Nanobody variants against a PEGA domain-containing protein

A lone phenylalanine sits among mostly charged and polar residues where this nanobody meets its target, a PEGA domain-containing protein. The site is made up of strands and loops, with one acidic loop stretch and another that carries a lysine and a histidine.

Target sequence: MLSLAGAPGSAAHAAPSRAFPEDARKTTMTFASAGTVLVDDEPASLSPGAQIRNTYNRIVLPSHIRGEYKVRVKFDKHGQIHRVWILTPEEAAIPDPKR

Starting nanobody: EVQLVESGGGLVQPGGSLRLSCAASGFTFSYFRMGWFRQAPGQEREFVALIKGIRGTTDYSDSAKGRFTISRDNAKNTVYLQMNSLKPEDTGVYFCAAIYLGADGTDPENVPYWGQGTQVTVSS

Modelled complex:
């Protein structure tokens, strides 16, 4: 049974809003075979506690992702990737909060 | 604790050369892009040179291109700036910068870690 007129299509179009830490910067990440990860085409390393969240904000394993994505990333102080949010197209259009 | 310590600044005649060094600690050096910025009194901090960690690709400001060379020694956790053919306009405080991967390292607002600076004075 349909709930309300127009609601299903609108809900699918509007991704859930989520907040990103101020220090989570937009970049491009590539997830390649053998667990290889690139940030802006440079080899990078995941921290031991790294979390990757998909566009539904669910944690996913790096081995289950392949390809190139627009993301927001938070690094630890050692330069390893600590938090990753794979962005929807709408989220990717929002600029970084730098001035 | 992240620390960047510059050295090698000083007074030099026009046309002279200086080599700046920046010793880094408290992070995995090869995971960061490294850069040099400079600031004259009353001016904004401006980009001079950038070097990427793994591939070693370099980028330079227009004023530095052809005269300055950035390099890094990942075994010593040190980044260098060789400055040749120095001009009075190069006078200022030179800052070492460590920048996360994926950030535009030519914009000082993207720099999470700065050194304390070393003074370079080019004068007769």
């Amino acid at each position: 049974m349909l709930s309300l007129a127009g609601a299903p299509g609108s809900a699918a179009h509007a991704a859930p809003s989520r907040a990103f830490p101020e220090d989570a910067r937009k970049t491009t990440m590539t997830f390649a075979s053998a667990g290889t990860v690139l940030v802006d085409d440079e080899p990078a390393s995941l921290s031991p506690g790294a979390q990757i969240r998909n566009t539904y904000n669910r944690i996913v394993l790096p081995s289950h992702i392949r390809g190139e994505y627009k993301v927001r990333v938070k690094f630890d102080k050692h330069g390893q990737i600590h938090r990753v949010w794979i962005l929807t197209p709408e989220e990717a259009a929002i600029p970084d909060p730098k001035r | 604790e992240v620390q960047l310590v510059e050295s090698g600044g000083g007074l030099v005649q026009p046309g002279g050369s200086l080599r700046l060094s920046c010793a880094a600690s408290g992070f995995t050096f090869s995971y960061f892009r490294m850069g040099w910025f400079r600031q004259a009194p009353g001016q904004e901090r401006e980009f001079v040179a950038l070097i990427k960690g793994i591939r070693g690709t370099t980028d330079y400001s227009d004023s530095a291109k052809g005269r300055f060379t950035i390099s890094r020694d990942n075994a010593k956790n040190t980044v260098y700036l060789q400055m040749n053919s120095l001009k009075p306009e190069d006078t200022g405080v030179y800052f070492c910068a460590a920048i996360y991967l994926g950030a535009d390292g030519t914009d000082p607002e993207n720099v999470p870690y700065w050194g304390q600076g070393t003074q370079v004075t080019v004068s007769s």

Every structure here is computed, and every gain, loss or unchanged result is likewise an estimate rather than a measurement. Numbering is sequential along each chain and follows no antibody scheme.

At the start, the binder's CDR1 lays Y31 against target S45, G79 and Q80, and F32 against target H78 and G79, while its R33 forms salt bridges with target D40 and E42. In CDR2, K52 rests on target E42 and I54 on target P43. In CDR3, Y100 and L101 meet the target phenylalanine, F75, with L101 also reaching target V39 and A44. Binder E109 touches target R99, and binder N110 hydrogen-bonds to target R25. Each variant changes a binder residue in the template, the best design so far, and is compared with it.

G102Y, in CDR3, is predicted to be damaging. The glycine only grazes target K26, T27, V39 and D40, and with tyrosine there the binder cannot be placed reliably. A large ring probably has no room so close to the target's strands. The template keeps its glycine.

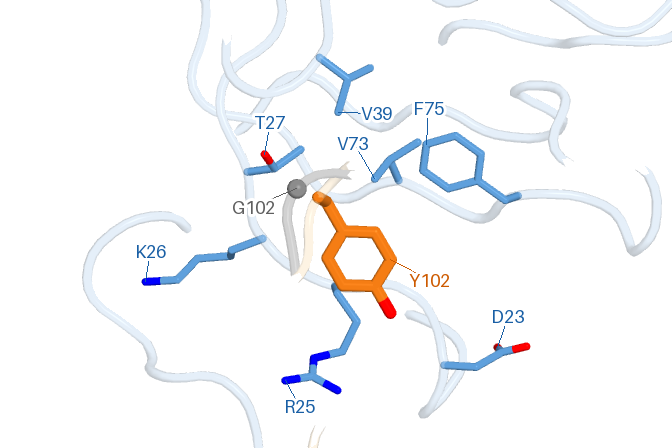
G102Y with target residues including K26, T27 and V39, showing the old side chain in gray, the new one in orange and the target's residues in blue. The close-ups each come from a single predicted structure, whose polar contacts are dashed; some don't hold up in repeat predictions, and the text doesn't count them.

Y31H, in CDR1, ranks about level with the template and is not adopted. Whereas tyrosine lies against target S45, G79 and Q80, histidine just brushes S45 and G79, and binder L101 loses touch with target A44. The tyrosine's fuller packing seems to add little.

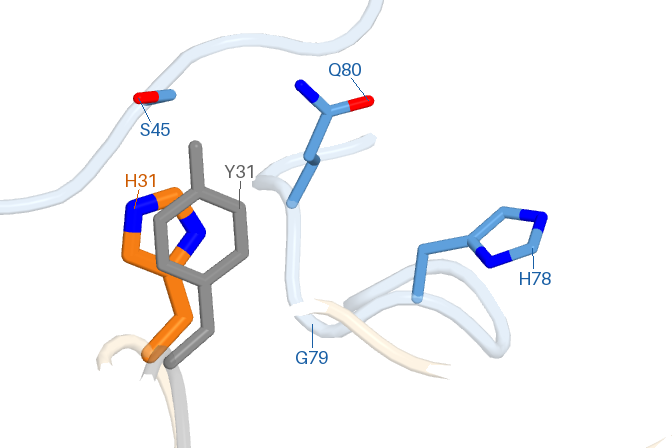
Y31H beside target S45, H78, G79 and Q80.

Next door, F32Y ranks lower and is dropped. Phenylalanine rests on target H78 and G79, but the tyrosine variant has no dependable docking arrangement. The only addition is a hydroxyl, which may be crowded or buried without a hydrogen-bond partner.

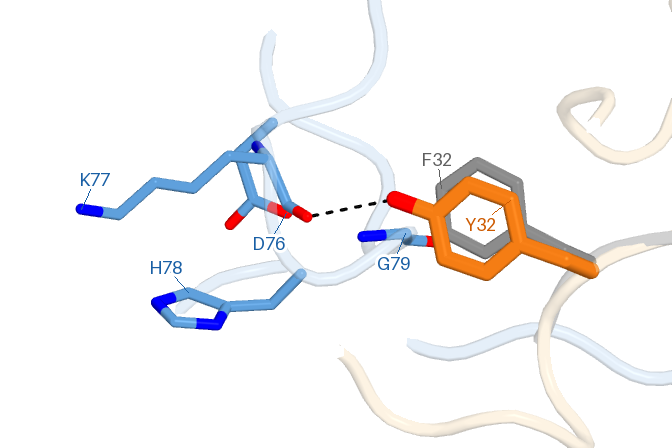
F32Y with target D76, K77, H78 and G79.

With R33I, also in CDR1, the modelled interface improves, and this variant becomes the template. The salt bridges to target D40 and E42 disappear, and isoleucine makes no lasting target contact. However, the backbones of binder I54 and R55 now hydrogen-bond to target E42, and R55 also leans against it. Removing the arginine plausibly frees the glutamate to settle against CDR2, which may be worth more than the lost charge pairs.

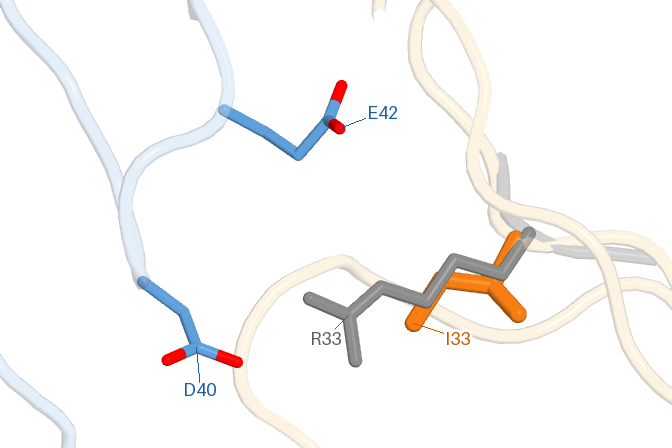
R33I with target D40 and E42.

Y100L, in CDR3, is predicted to destabilize the complex, so tyrosine stays. In the template it covers target F75 and G79, whereas leucine reaches only F75. Binder F32 also loses target H78, and binder K52 loses the salt bridge it makes to target D40 in this template. The longer aromatic side chain may help seat the neighboring loops.

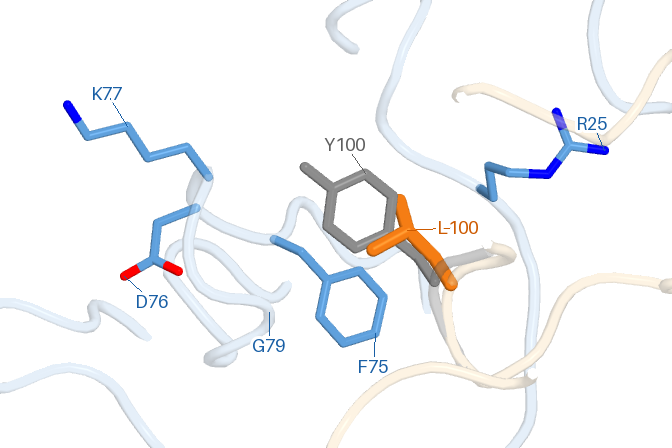
Y100L among target R25, F75, D76, K77 and G79.

The CDR2 variant K52G is predicted to bind far more weakly and is set aside. Lysine pairs with target D40 and lies along target E42, and without it no trustworthy bound position emerges. The acidic loop appears to need this positive side chain, even though binder R33 is dispensable.

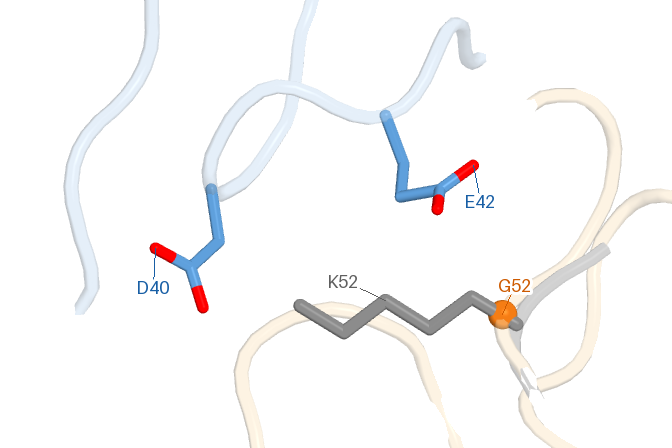
K52G with target D40 and E42.

With L101F, in CDR3, the modelled interface deteriorates sharply, and the template is unchanged. Leucine nestles among target V39, E42, A44 and F75, while the placement of the phenylalanine variant is uncertain. Both side chains are hydrophobic, so size or shape is the likely problem.

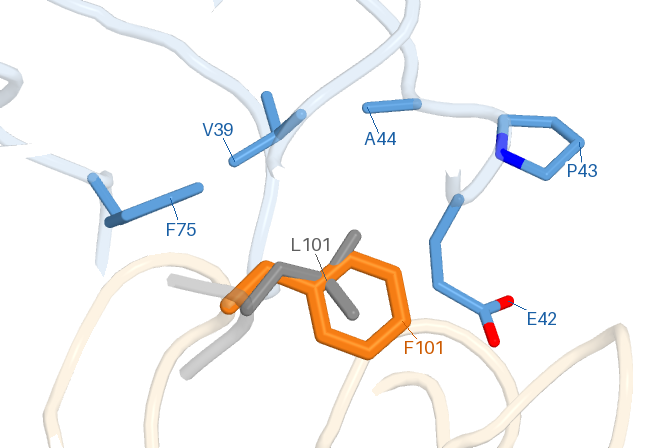
L101F among target V39, E42, P43, A44 and F75.

P112V, further along CDR3, is predicted to be advantageous and joins R33I in the template. Neither proline nor valine keeps up any contact with the target, but the adjacent binder residue, Y113, gains a hydrogen bond to the backbone of target K77. Proline restricts the main chain, and replacing it may let the loop bring Y113 into reach.

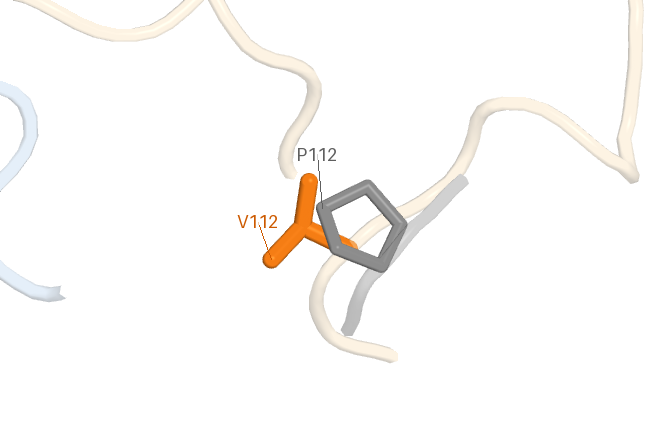
P112V, with no target residue near enough to be drawn.

K52G, made this time on the template carrying V112, again ranks far lower and is discarded. The salt bridge to target D40 is gone, and packing against target E42 dwindles to a faint touch. The gain in CDR3 apparently cannot make up for the lysine.

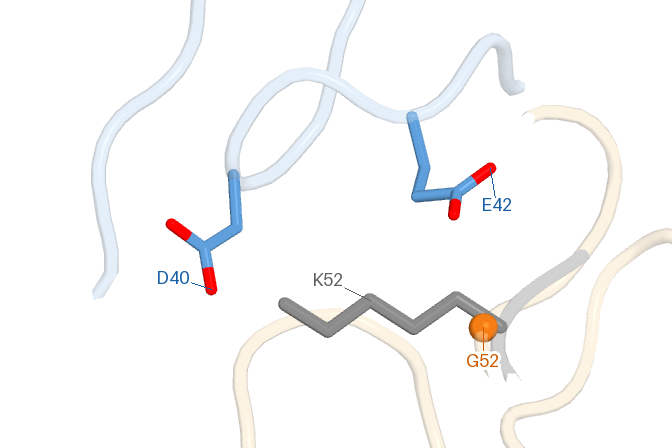
K52G on the updated template, with target D40 and E42.

F32Q is predicted to be severely damaging, and phenylalanine is retained. The ring's seat on target H78 and G79 gives way to a complex with no well-defined geometry. Together with F32Y, this suggests that the spot suits a nonpolar ring and takes added polarity poorly.

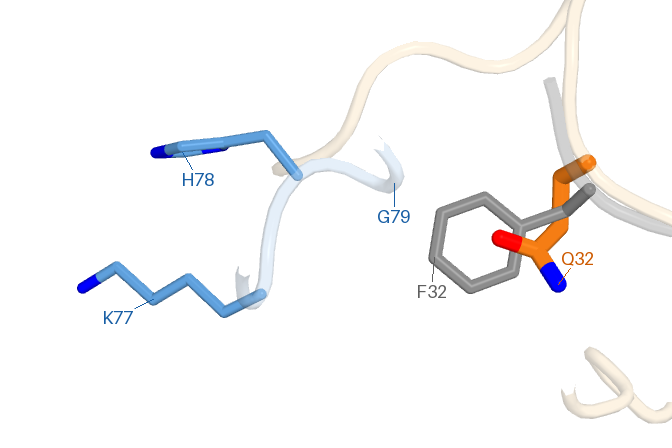
F32Q laid onto the earlier design's pose, with target K77, H78 and G79.

L101W is predicted to destabilize the complex greatly and is not kept. Leucine contacts target V39, E42 and F75 in this template, and the tryptophan variant finds no convincing fit. As with phenylalanine, a bulky, flat ring probably cannot use a space that suits a branched aliphatic chain.

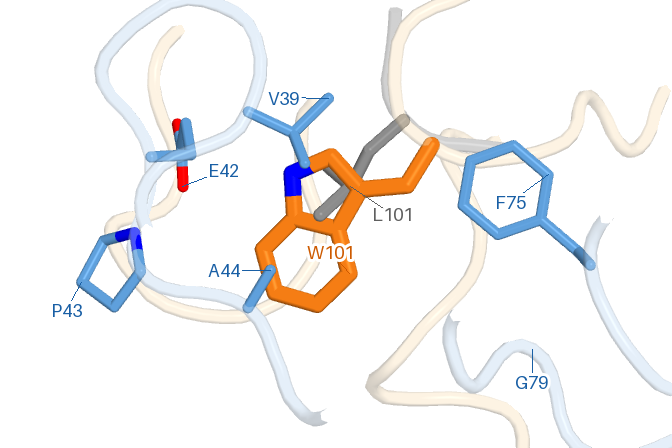
L101W with target residues including V39, E42, A44 and F75.

Y31N is predicted to be tolerated, with no clear gain, so the template keeps tyrosine. Asparagine gives up target S45, stays against G79 and hydrogen-bonds to the backbone of target H78, which binder T28 now touches too. These exchanges may cancel out, and as with histidine, the position seems undemanding.

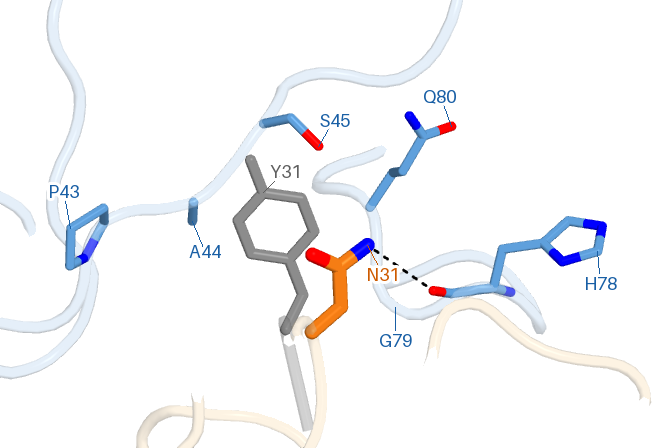
Y31N with target residues including S45, H78, G79 and Q80.

G56A, in CDR2, leaves the ranking essentially unchanged and is not carried forward. Glycine skims target E42, while alanine has no persistent partner, and binder I54 slips off target P43. Those losses appear to cost little here.

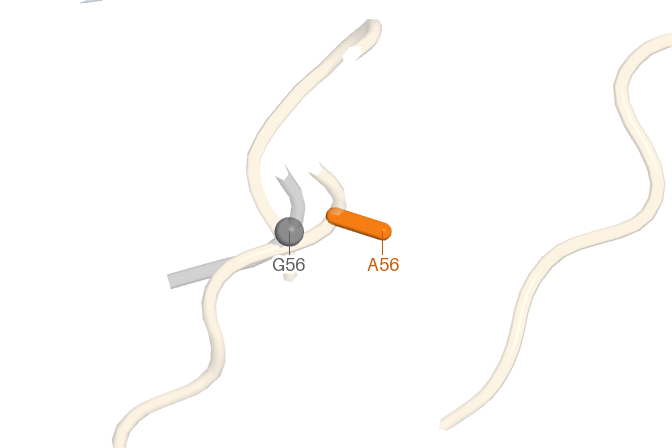
G56A, with no target residue within drawing distance.

T57Y is predicted to be neutral, and the template stands. Threonine makes only a glancing contact with target E42, and tyrosine holds on to nothing on the target. The larger side chain presumably finds room outside the interface.

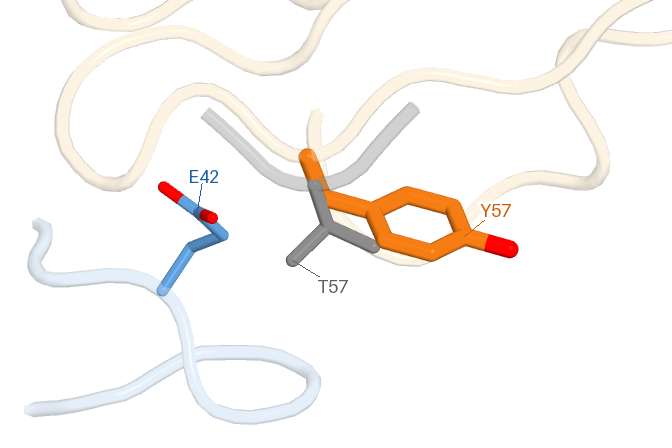
T57Y near target E42.

R55S, in CDR2, is predicted to stabilize the complex and enters the template. Arginine hydrogen-bonds to the backbone of target D41 and lies across target E42 and P43. Serine gives these up, but it keeps the bond from its own backbone to E42 and adds one from its side chain. A short hydroxyl may hold the carboxylate more precisely than a long, flexible arginine does.

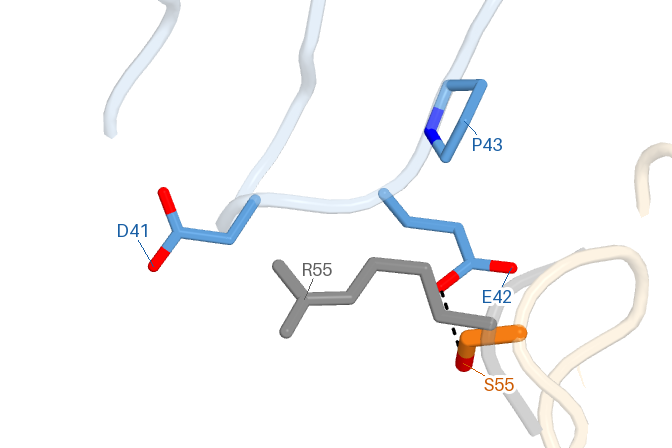
R55S with target D41, E42 and P43.

I54R ranks lower, so isoleucine remains. Arginine still rests on target P43, but this position's backbone hydrogen bond to target E42 is lost. The new side chain may shift the CDR2 main chain, and its positive charge does not seem to compensate, despite the acidic residues nearby.

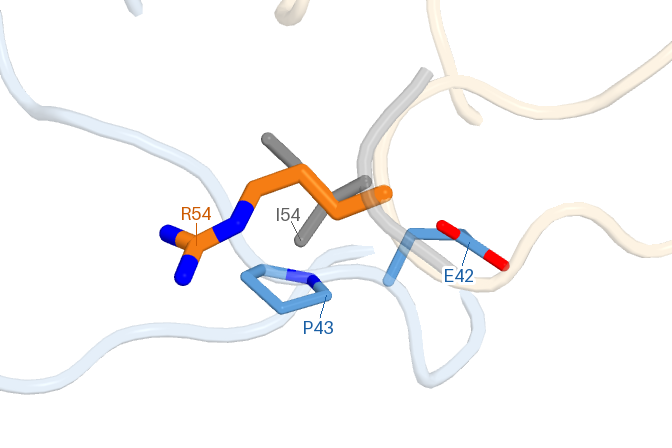
I54R with target E42 and P43.

The best design overall is R33I+P112V+R55S, which ranks far higher than the start and has a confidently predicted interface.

Final sequence: EVQLVESGGGLVQPGGSLRLSCAASGFTFSYFIMGWFRQAPGQEREFVALIKGISGTTDYSDSAKGRFTISRDNAKNTVYLQMNSLKPEDTGVYFCAAIYLGADGTDPENVVYWGQGTQVTVSS

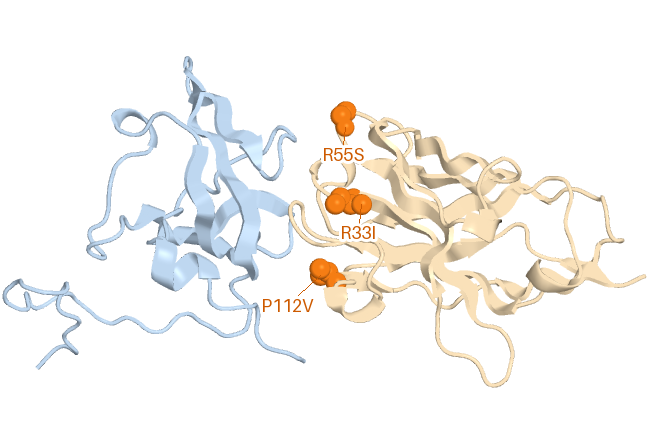
The whole final complex, with the target in pale blue, the binder in pale orange and the side chains that differ from the start as orange spheres.

At the target's acidic loop, the predictions favor a lysine at binder position 52 to pair with target D40, along with hydrogen bonds to target E42 from the backbones of binder I54 and S55 and from the serine hydroxyl. More positive charge is no sure benefit, since isoleucine outranks arginine at binder positions 33 and 54, and serine outranks it at 55. Around target F75 and G79, they favor close-fitting binder side chains: leucine at 101, tyrosine at 100, which in the final model also bonds to the backbone of target D76, and phenylalanine at 32.

Hydrogen bonds from binder T28, N110 and Y113 to target H78, R25 and K77, respectively, complete the modelled interface, with valine preferred to proline at binder position 112. Binder positions 31, 56 and 57 accept the changes tried without benefit. The predictions argue against removing the binder's lysine at 52, placing aromatic rings at 101 or 102, adding polarity at 32, or trading the tyrosine at 100 for leucine.